The binder covers a stretch of β-sheet near the C-terminus of mammalian 5-hydroxyisourate hydrolase. This surface offers a strand with backbone groups available for pairing, several serines and threonines, and a cluster of aromatic side chains where the strand meets the neighboring loops.

Target sequence: MESKSSPLTTHVLDTASGLPAQGLCLRLSRLEDLTQQWTELRKSYTDPDGRCPGLLTAGQMKPGIYKLSFDTEAYWMKRGQESFYPYVEVVFTIAKETQKFHVPLLLSPWSYTTYRGS

Starting minibinder, 91 residues: GLEMLFRMSDDHLPELALQLALLVDRMVQESGRLAAPIHIDDEDGKGLFRMRLNVNILPGVRDTAEVRAEIREIERRAREFVEDFARRANQ

Computed backbone of the complex, before any changes:
Amino acid sequence: MESKSSPLTTHVLDTASGLPAQGLCLRLSRLEDLTQQWTELRKSYTDPDGRCPGLLTAGQMKPGIYKLSFDTEAYWMKRGQESFYPYVEVVFTIAKETQKFHVPLLLSPWSYTTYRGS
Amino acid sequence: GLEMLFRMSDDHLPELALQLALLVDRMVQESGRLAAPIHIDDEDGKGLFRMRLNVNILPGVRDTAEVRAEIREIERRAREFVEDFARRANQ
């Protein structure tokens, strides 16, 4: 379970099965202002609870524009399931090093829901 | 698409999002012709949320009056659900 002190957390639920989405590949990237290119900071897979512990540590977060990319097509392909989206991306801005973000994903083959809670 | 604002304590957001996702997932699955992402954003950090629901017609499906009626029905039910949920949560 991710600590409340973690600056960036996620939780992915597979709404078709009603279970956490285990083994979903995600990539965290930060936008480089000078080049306008994404630099990948971390690649990880969701654990059996649908979470990615240690995605970032508190001392490593900088203000900037970040992106979480979820490789949802690969997730569904492993399960023999057609799906609509090749991937899902959530782009967000961190204005202060002390901000905390929770980026949950409710995932089904033909839709997704993301929301930003405190 | 559907876009709406609503006020609610953030404590209720995970349950609202789950129930809304399940409602919409069921409708798009029954249709077989649509896909429907949902985004809920905290607009002011104080419990004002914006929900955006964008219903897409799947490739190969004609954009007919019947398909558009399905989209409007999904939007109607999603709006009613969010309004009712937020109203009850605020009591």
């Amino acid at each position: 379970m991710e600590s409340k002190s973690s600056p960036l957390t996620t939780h992915v639920l597979d709404t078709a099965s009603g279970l956490p989405a285990q083994g979903l590949c995600l990539r965290l990237s930060r936008l480089e202002d000078l080049t306008q290119q994404w630099t990948e900071l971390r690649k990880s897979y969701t654990d059996p609870d649908g979470r990615c512990p240690g995605l970032l540590t508190a001392g490593q977060m900088k203000p900037g524009i970040y992106k979480l990319s979820f490789d949802t097509e690969a997730y569904w392909m492993k399960r023999g399931q057609e799906s609509f989206y090749p991937y899902v991306e959530v782009v967000f801005t961190i204005a202060k090093e002390t901000q905390k973000f929770h980026v949950p994903l409710l995932l089904s083959p033909w839709s997704y829901t993301t929301y930003r809670g405190s | 698409g559907l876009e709406m604002l609503f006020r609610m304590s953030d404590d209720h957001l995970p349950e609202l999002a789950l129930q809304l996702a399940l409602l919409v997932d069921r409708m798009v699955q029954e249709s077989g012709r649509l896909a429907a992402p949902i985004h809920i954003d905290d607009e002011d950090g104080k419990g004002l949320f914006r929900m955006r629901l964008n219903v897409n017609i799947l490739p190969g499906v004609r954009d007919t009056a019947e398909v558009r009626a399905e989209i409007r029905e999904i939007e109607r039910r999603a709006r009613e659900f969010v309004e009712d949920f937020a109203r009850r949560a605020n009591q």

All structures and outcomes here come from computation, and none has been measured experimentally.

In the starting design, binder residues Ala36, Ile38 and Ile40 pair their backbone with the target's, from Trp110 to Arg116. The binder's first helix lies alongside, resting Leu13, Pro14 and Ala17 on target Tyr115, while its Asp25 hydrogen-bonds to target Thr15, Ser108 and Ser111. Binder loops cover target Phe84 and Trp110. Every swap is in the binder, and each step builds on, and is compared with, the best design so far.

Step 1 combines Asp10→Glu and Ala17→Leu in the first helix, where Asp10 hydrogen-bonds to target Ser118 and Ala17 touches target Tyr115. The pair is disfavored by the calculation. Glu10 finds no lasting partner, and target Tyr115 contacts Leu17 but trades binder Pro14 for Asp42 and Phe49. The larger leucine may disturb the packing around this ring, though neither swap is tested alone.

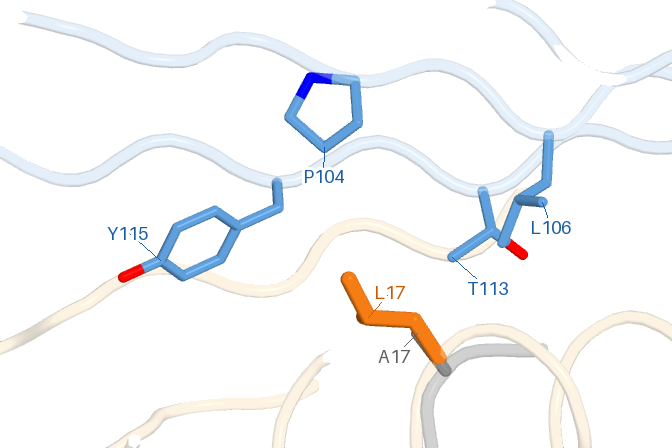
Ala17→Leu with target Pro104, Leu106, Thr113 and Tyr115, showing the old side chain in gray, the new one in orange and the target in blue. The close-ups each come from a single predicted structure, whose polar contacts are dashed; the text counts only contacts that most of the models share.

Step 2 makes Leu18→Ile in the helix and His39→Tyr in the pairing strand. Leu18 only grazes target Leu13 and Leu106, while His39 lies against target Tyr112 and Thr114. The result is a predicted loss. Ile18 settles onto Leu106, and Tyr39 keeps both of the histidine's neighbors and adds a hydrogen bond to Tyr112, so the contacts do not explain the outcome.

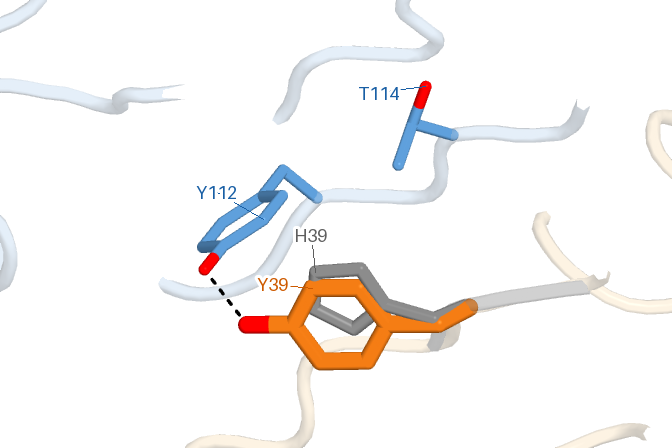
His39→Tyr beside target Tyr112 and Thr114.

Step 3, Ile40→Ala, changes a strand residue that pairs with target Thr114 and Arg116 and leans on target Tyr115. It is predicted to diminish binding. The backbone bonds survive, but alanine does not reach Tyr115, and binder Pro37 loses target Tyr85. The isoleucine probably supplies nonpolar packing that strand pairing cannot replace.

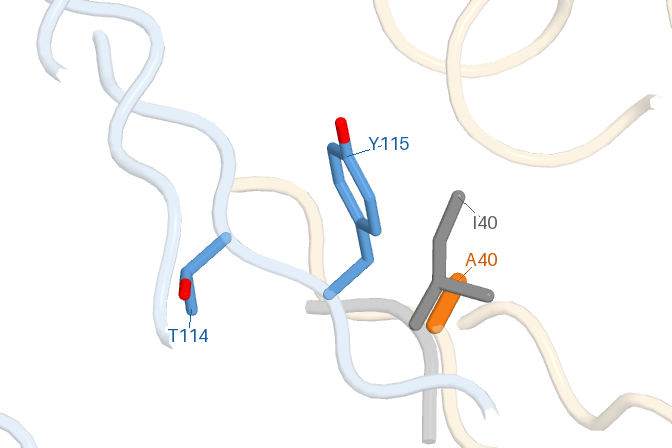
Ile40→Ala with target Thr114 and Tyr115.

Step 4 tries Ala17→Trp, at the helix position facing target Tyr115. The calculation strongly disfavors it, and the binder can no longer be placed reliably on the target. An indole is probably too bulky for the space between helix and sheet, which would also fit the loss in the pair containing Leu17.

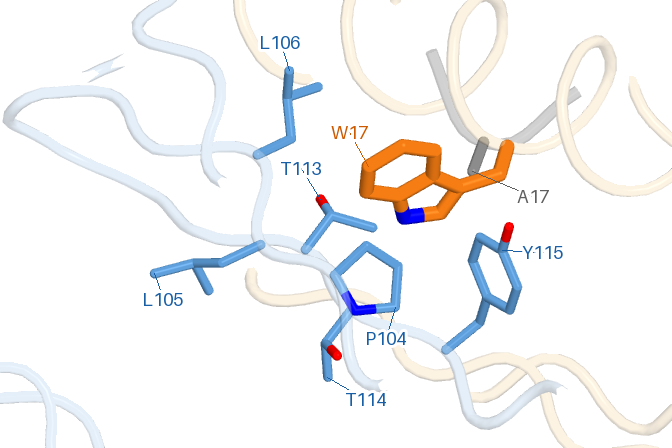
Ala17→Trp among target Pro104, Leu105, Leu106, Thr113, Thr114 and Tyr115.

Step 5 is Leu23→Met, at a helix position with no persistent target contact. Predicted binding is essentially unchanged, and leucine stays. Methionine also makes no lasting contact, so this likely amounts to exchanging similar hydrophobic residues outside the interface.

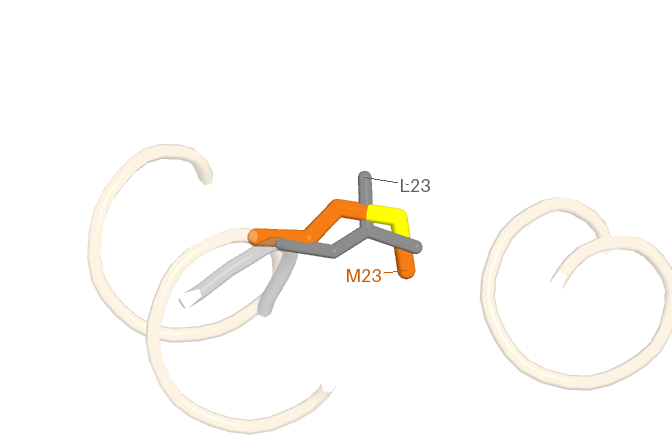
Leu23→Met, with no target residue near enough to draw.

In step 6, Ile38→Leu alters a strand residue that pairs with target Tyr112 and Thr114 and sits against target Thr113. This gives a predicted loss. Leucine retains all those contacts, and binder Ala21 now reaches Thr113 too, so no missing contact accounts for it. Leucine's different shape or lower preference for β-strands may be responsible.

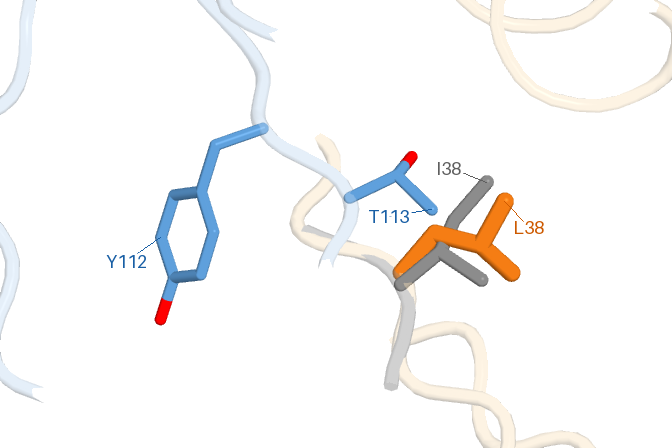
Ile38→Leu next to target Tyr112 and Thr113.

Step 7 couples Ala35→Met, in a loop touching target Phe84, with Ile38→Ser, opposite target Thr113. The calculation is indifferent to the pair, which is not kept. Met35 spans target Phe84 and Tyr85, while binder Pro37 loses Tyr85. Ser38 preserves the strand pairing and hydrogen-bonds to Thr113. That polar contact may replace the isoleucine's packing, or the methionine may offset a cost.

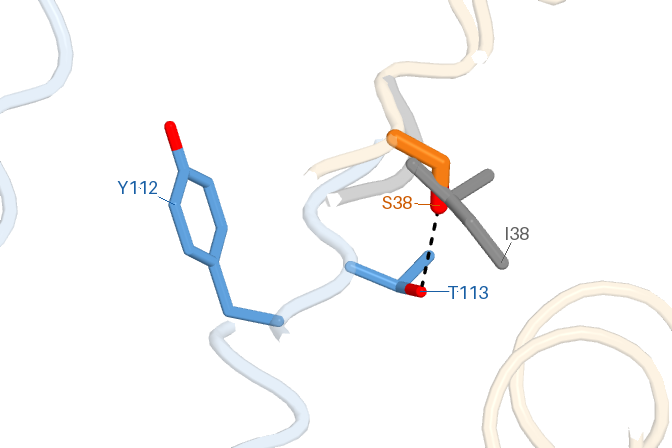
Ile38→Ser next to target Tyr112 and Thr113.

Step 8, Asp10→His, replaces the helix residue that hydrogen-bonds to target Ser118. There is no appreciable predicted change, so aspartate remains. His10 rests against target Gly117 instead, and binder Ala35 picks up target Tyr85. The bond to the target's terminal serine appears replaceable, as exposed hydrogen bonds often are.

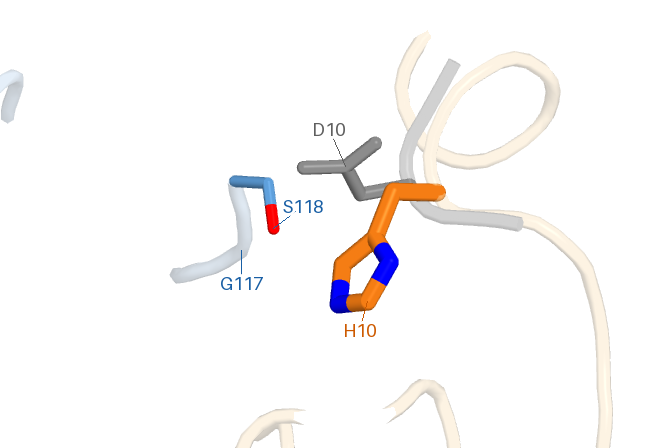
Asp10→His near target Gly117 and Ser118.

Step 9 makes Pro14→Glu in the helix and Ile40→Val in the strand, two positions that touch target Tyr115. Together they are predicted to diminish binding. Both new residues still meet the ring, and Val40 keeps the backbone bonds. A charged residue and a shorter one may enclose the tyrosine less well, but their effects cannot be separated.

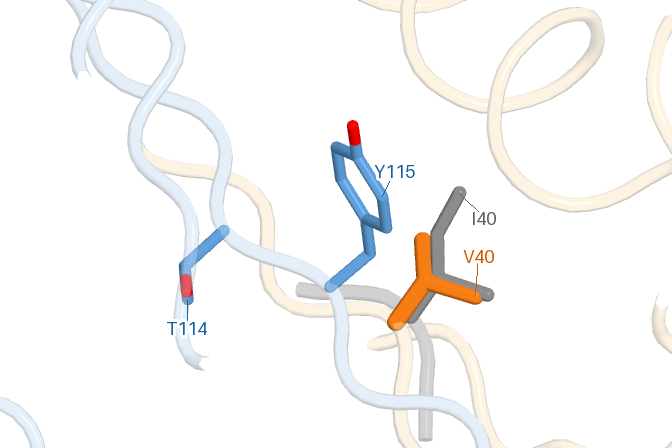
Ile40→Val with target Thr114 and Tyr115.

Step 10, still working from the starting design, makes Asn56→Pro and Leu58→Val in a loop. Asn56 brushes target Tyr85, and Leu58 covers target Phe84 and Trp110. The pair is favored by the calculation, and both swaps are carried forward. Val58 keeps both aromatic partners, Pro56 has no stable target contact, and binder Ala35 gains Tyr85. Proline may stiffen the loop, or the smaller valine may let it sit closer, but neither can be credited alone.

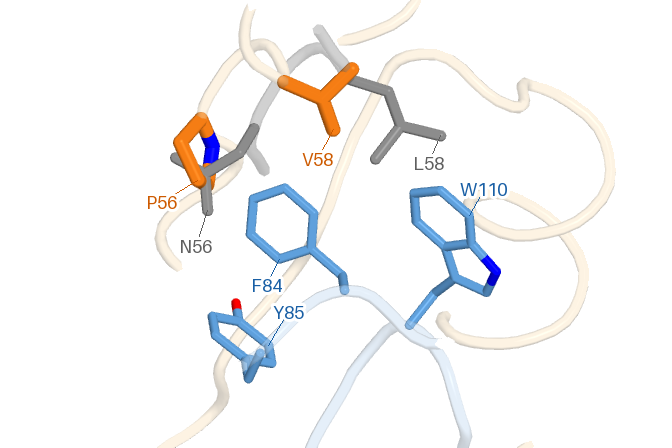
Asn56→Pro and Leu58→Val with target Phe84, Tyr85 and Trp110.

Step 11 is Pro37→Phe, at a strand position contacting target Tyr85 and Tyr112. It brings a large predicted gain and joins the best design so far. Phe37 lies against the same tyrosines, and the backbone of binder Ala36 now hydrogen-bonds to Tyr85. Binder Ala35 shifts from Tyr85 to target Trp110, and binder Ala21 reaches target Thr113. A larger hydrophobic side chain probably fills the space by the rings better, and removing proline may let the strand adopt a more regular shape.

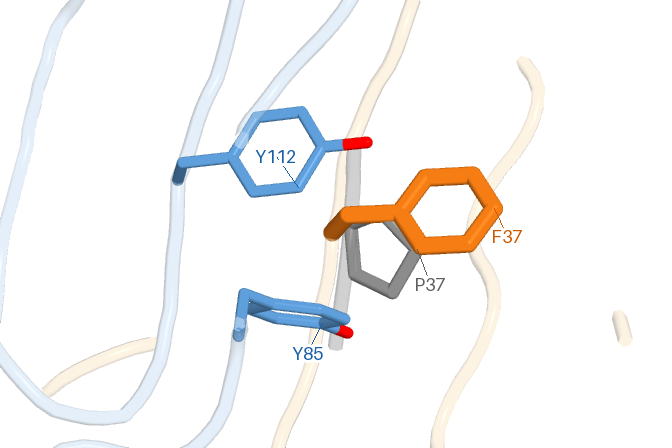
Pro37→Phe with target Tyr85 and Tyr112.

Step 12, Phe37→Leu, puts an aliphatic side chain in place of the ring touching target Tyr85 and Tyr112. Predicted binding holds level, and phenylalanine is retained. Leucine contacts both tyrosines, suggesting that the previous gain depends on hydrophobic bulk or the removal of proline more than on aromaticity.

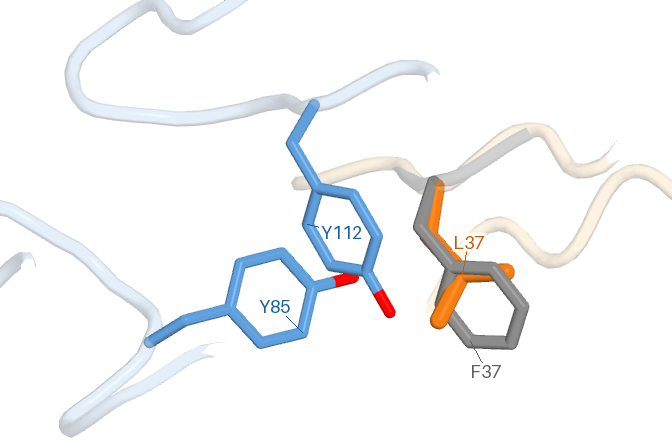
Phe37→Leu with target Tyr85 and Tyr112.

Step 13 joins Ala35→Tyr, in the loop over target Phe84 and Trp110, with Phe37→Ile, against target Tyr85 and Tyr112. The calculation disfavors the combination. Ile37 keeps both tyrosines, and Tyr35 leaves Phe84 to touch target Tyr85, Trp110, Ser111 and Tyr112. Binder Val28 and Gln29 also gain Trp110. However, the hydrogen bonds from binder Ala36 to Tyr85 and binder His39 to Tyr112 disappear, as does a contact that binder Pro56 has by now formed with Phe84. The bulky tyrosine may displace its neighbors, although isoleucine could contribute too.

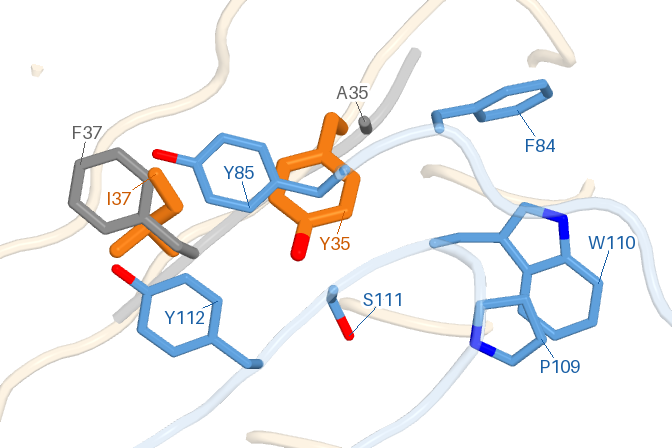
Ala35→Tyr and Phe37→Ile among target Phe84, Tyr85, Pro109, Trp110, Ser111 and Tyr112.

Step 14 makes Val28→Ile, where the helix skims target Trp110 and Ser111, and Pro56→Lys, where the loop meets target Phe84. The predicted effect is neutral, and neither swap is adopted. Ile28 makes fuller contact with Trp110, and Lys56 still lies on Phe84, presumably through its methylene groups. Proline thus seems dispensable at position 56, at least alongside Ile28.

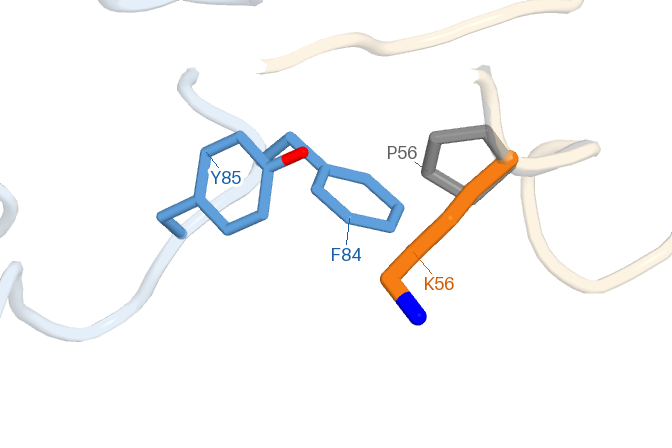
Pro56→Lys near target Phe84 and Tyr85.

Step 15 pairs Asp10→Leu in the helix with Asp41→Ile in the strand. In the best design so far, Asp10 has no regular target partner and Asp41 only fleetingly meets target Arg116. The outcome is a large predicted loss, with no dependable bound arrangement from which to read contacts. Replacing two acids with hydrophobic residues may remove attraction to the arginine or unsettle the binder's fold. The earlier tolerance of His10 suggests that losing the charge at position 10 is not the whole cause.

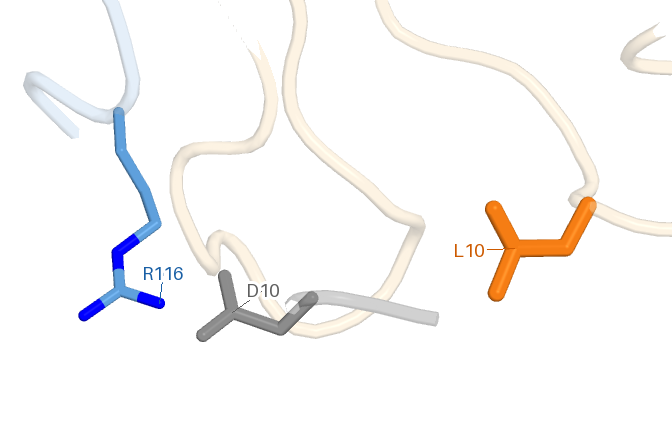
Asp10→Leu, overlaid on the earlier design's pose, with target Arg116.

Step 16 makes Ile38→Ser and His39→Asn in the strand. Ile38 touches target Thr113, while His39 contacts target Tyr112 and Thr114 and hydrogen-bonds to the former. The calculation finds little difference, and the pair is set aside. Ser38 keeps the backbone pairing and bonds to Thr113, Asn39 bonds to the side chain and backbone of Thr114, and binder Asp10 bonds to the backbone of target Ser118. These polar contacts may compensate for packing lost between binder Ala21 and Thr113 and between binder Ile40 and target Tyr115.

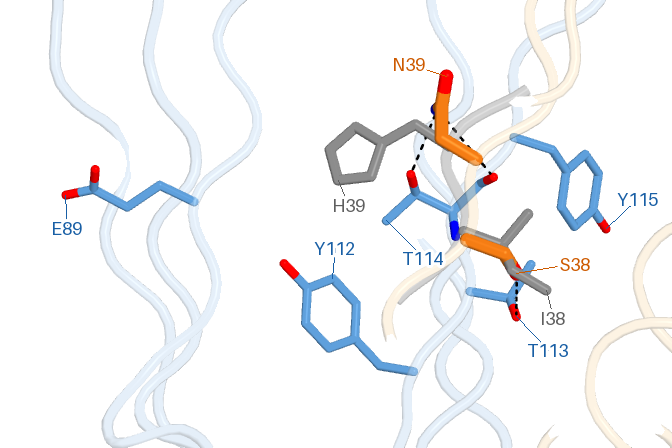
Ile38→Ser and His39→Asn with target Glu89, Tyr112, Thr113, Thr114 and Tyr115.

The best design overall carries Pro37→Phe, Asn56→Pro and Leu58→Val. It represents a large predicted gain over the start, and its interface is modelled with confidence.

Final sequence: GLEMLFRMSDDHLPELALQLALLVDRMVQESGRLAAFIHIDDEDGKGLFRMRLNVPIVPGVRDTAEVRAEIREIERRAREFVEDFARRANQ

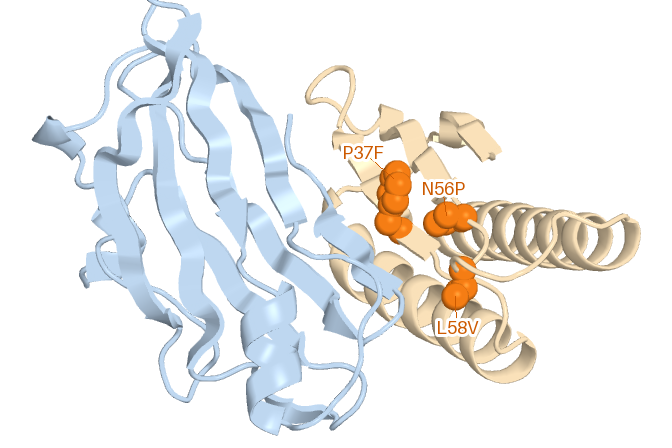
The whole final complex, with the target in pale blue, the binder in pale orange, and binder Phe37, Pro56 and Val58 as orange spheres.

Against this target, the predictions favor a binder strand that pairs with target residues 110 to 116 through positions 36, 38 and 40. The clearest preference is for phenylalanine or leucine over proline at binder position 37, against target Tyr85 and Tyr112. Isoleucine suits binder positions 38 and 40, and histidine suits 39, although a hydrogen-bonding Ser38 is tolerated together with Met35 or Asn39. On the helix, the best design keeps a small Ala17 against target Tyr115 and a polar Asp25 against target Ser108 and Ser111, the latter never varied. In the loop over target Phe84 and Trp110, Pro56 and Val58 are favored as a pair.

The predictions argue against tryptophan at binder position 17, leucine at 38 and alanine at 40. With less certainty about the individual swaps, they also discourage leucine at 17, tyrosine at 35 or 39, and making both Asp10 and Asp41 hydrophobic. Added contacts alone are a poor guide, since several designs gain them and still lose predicted binding.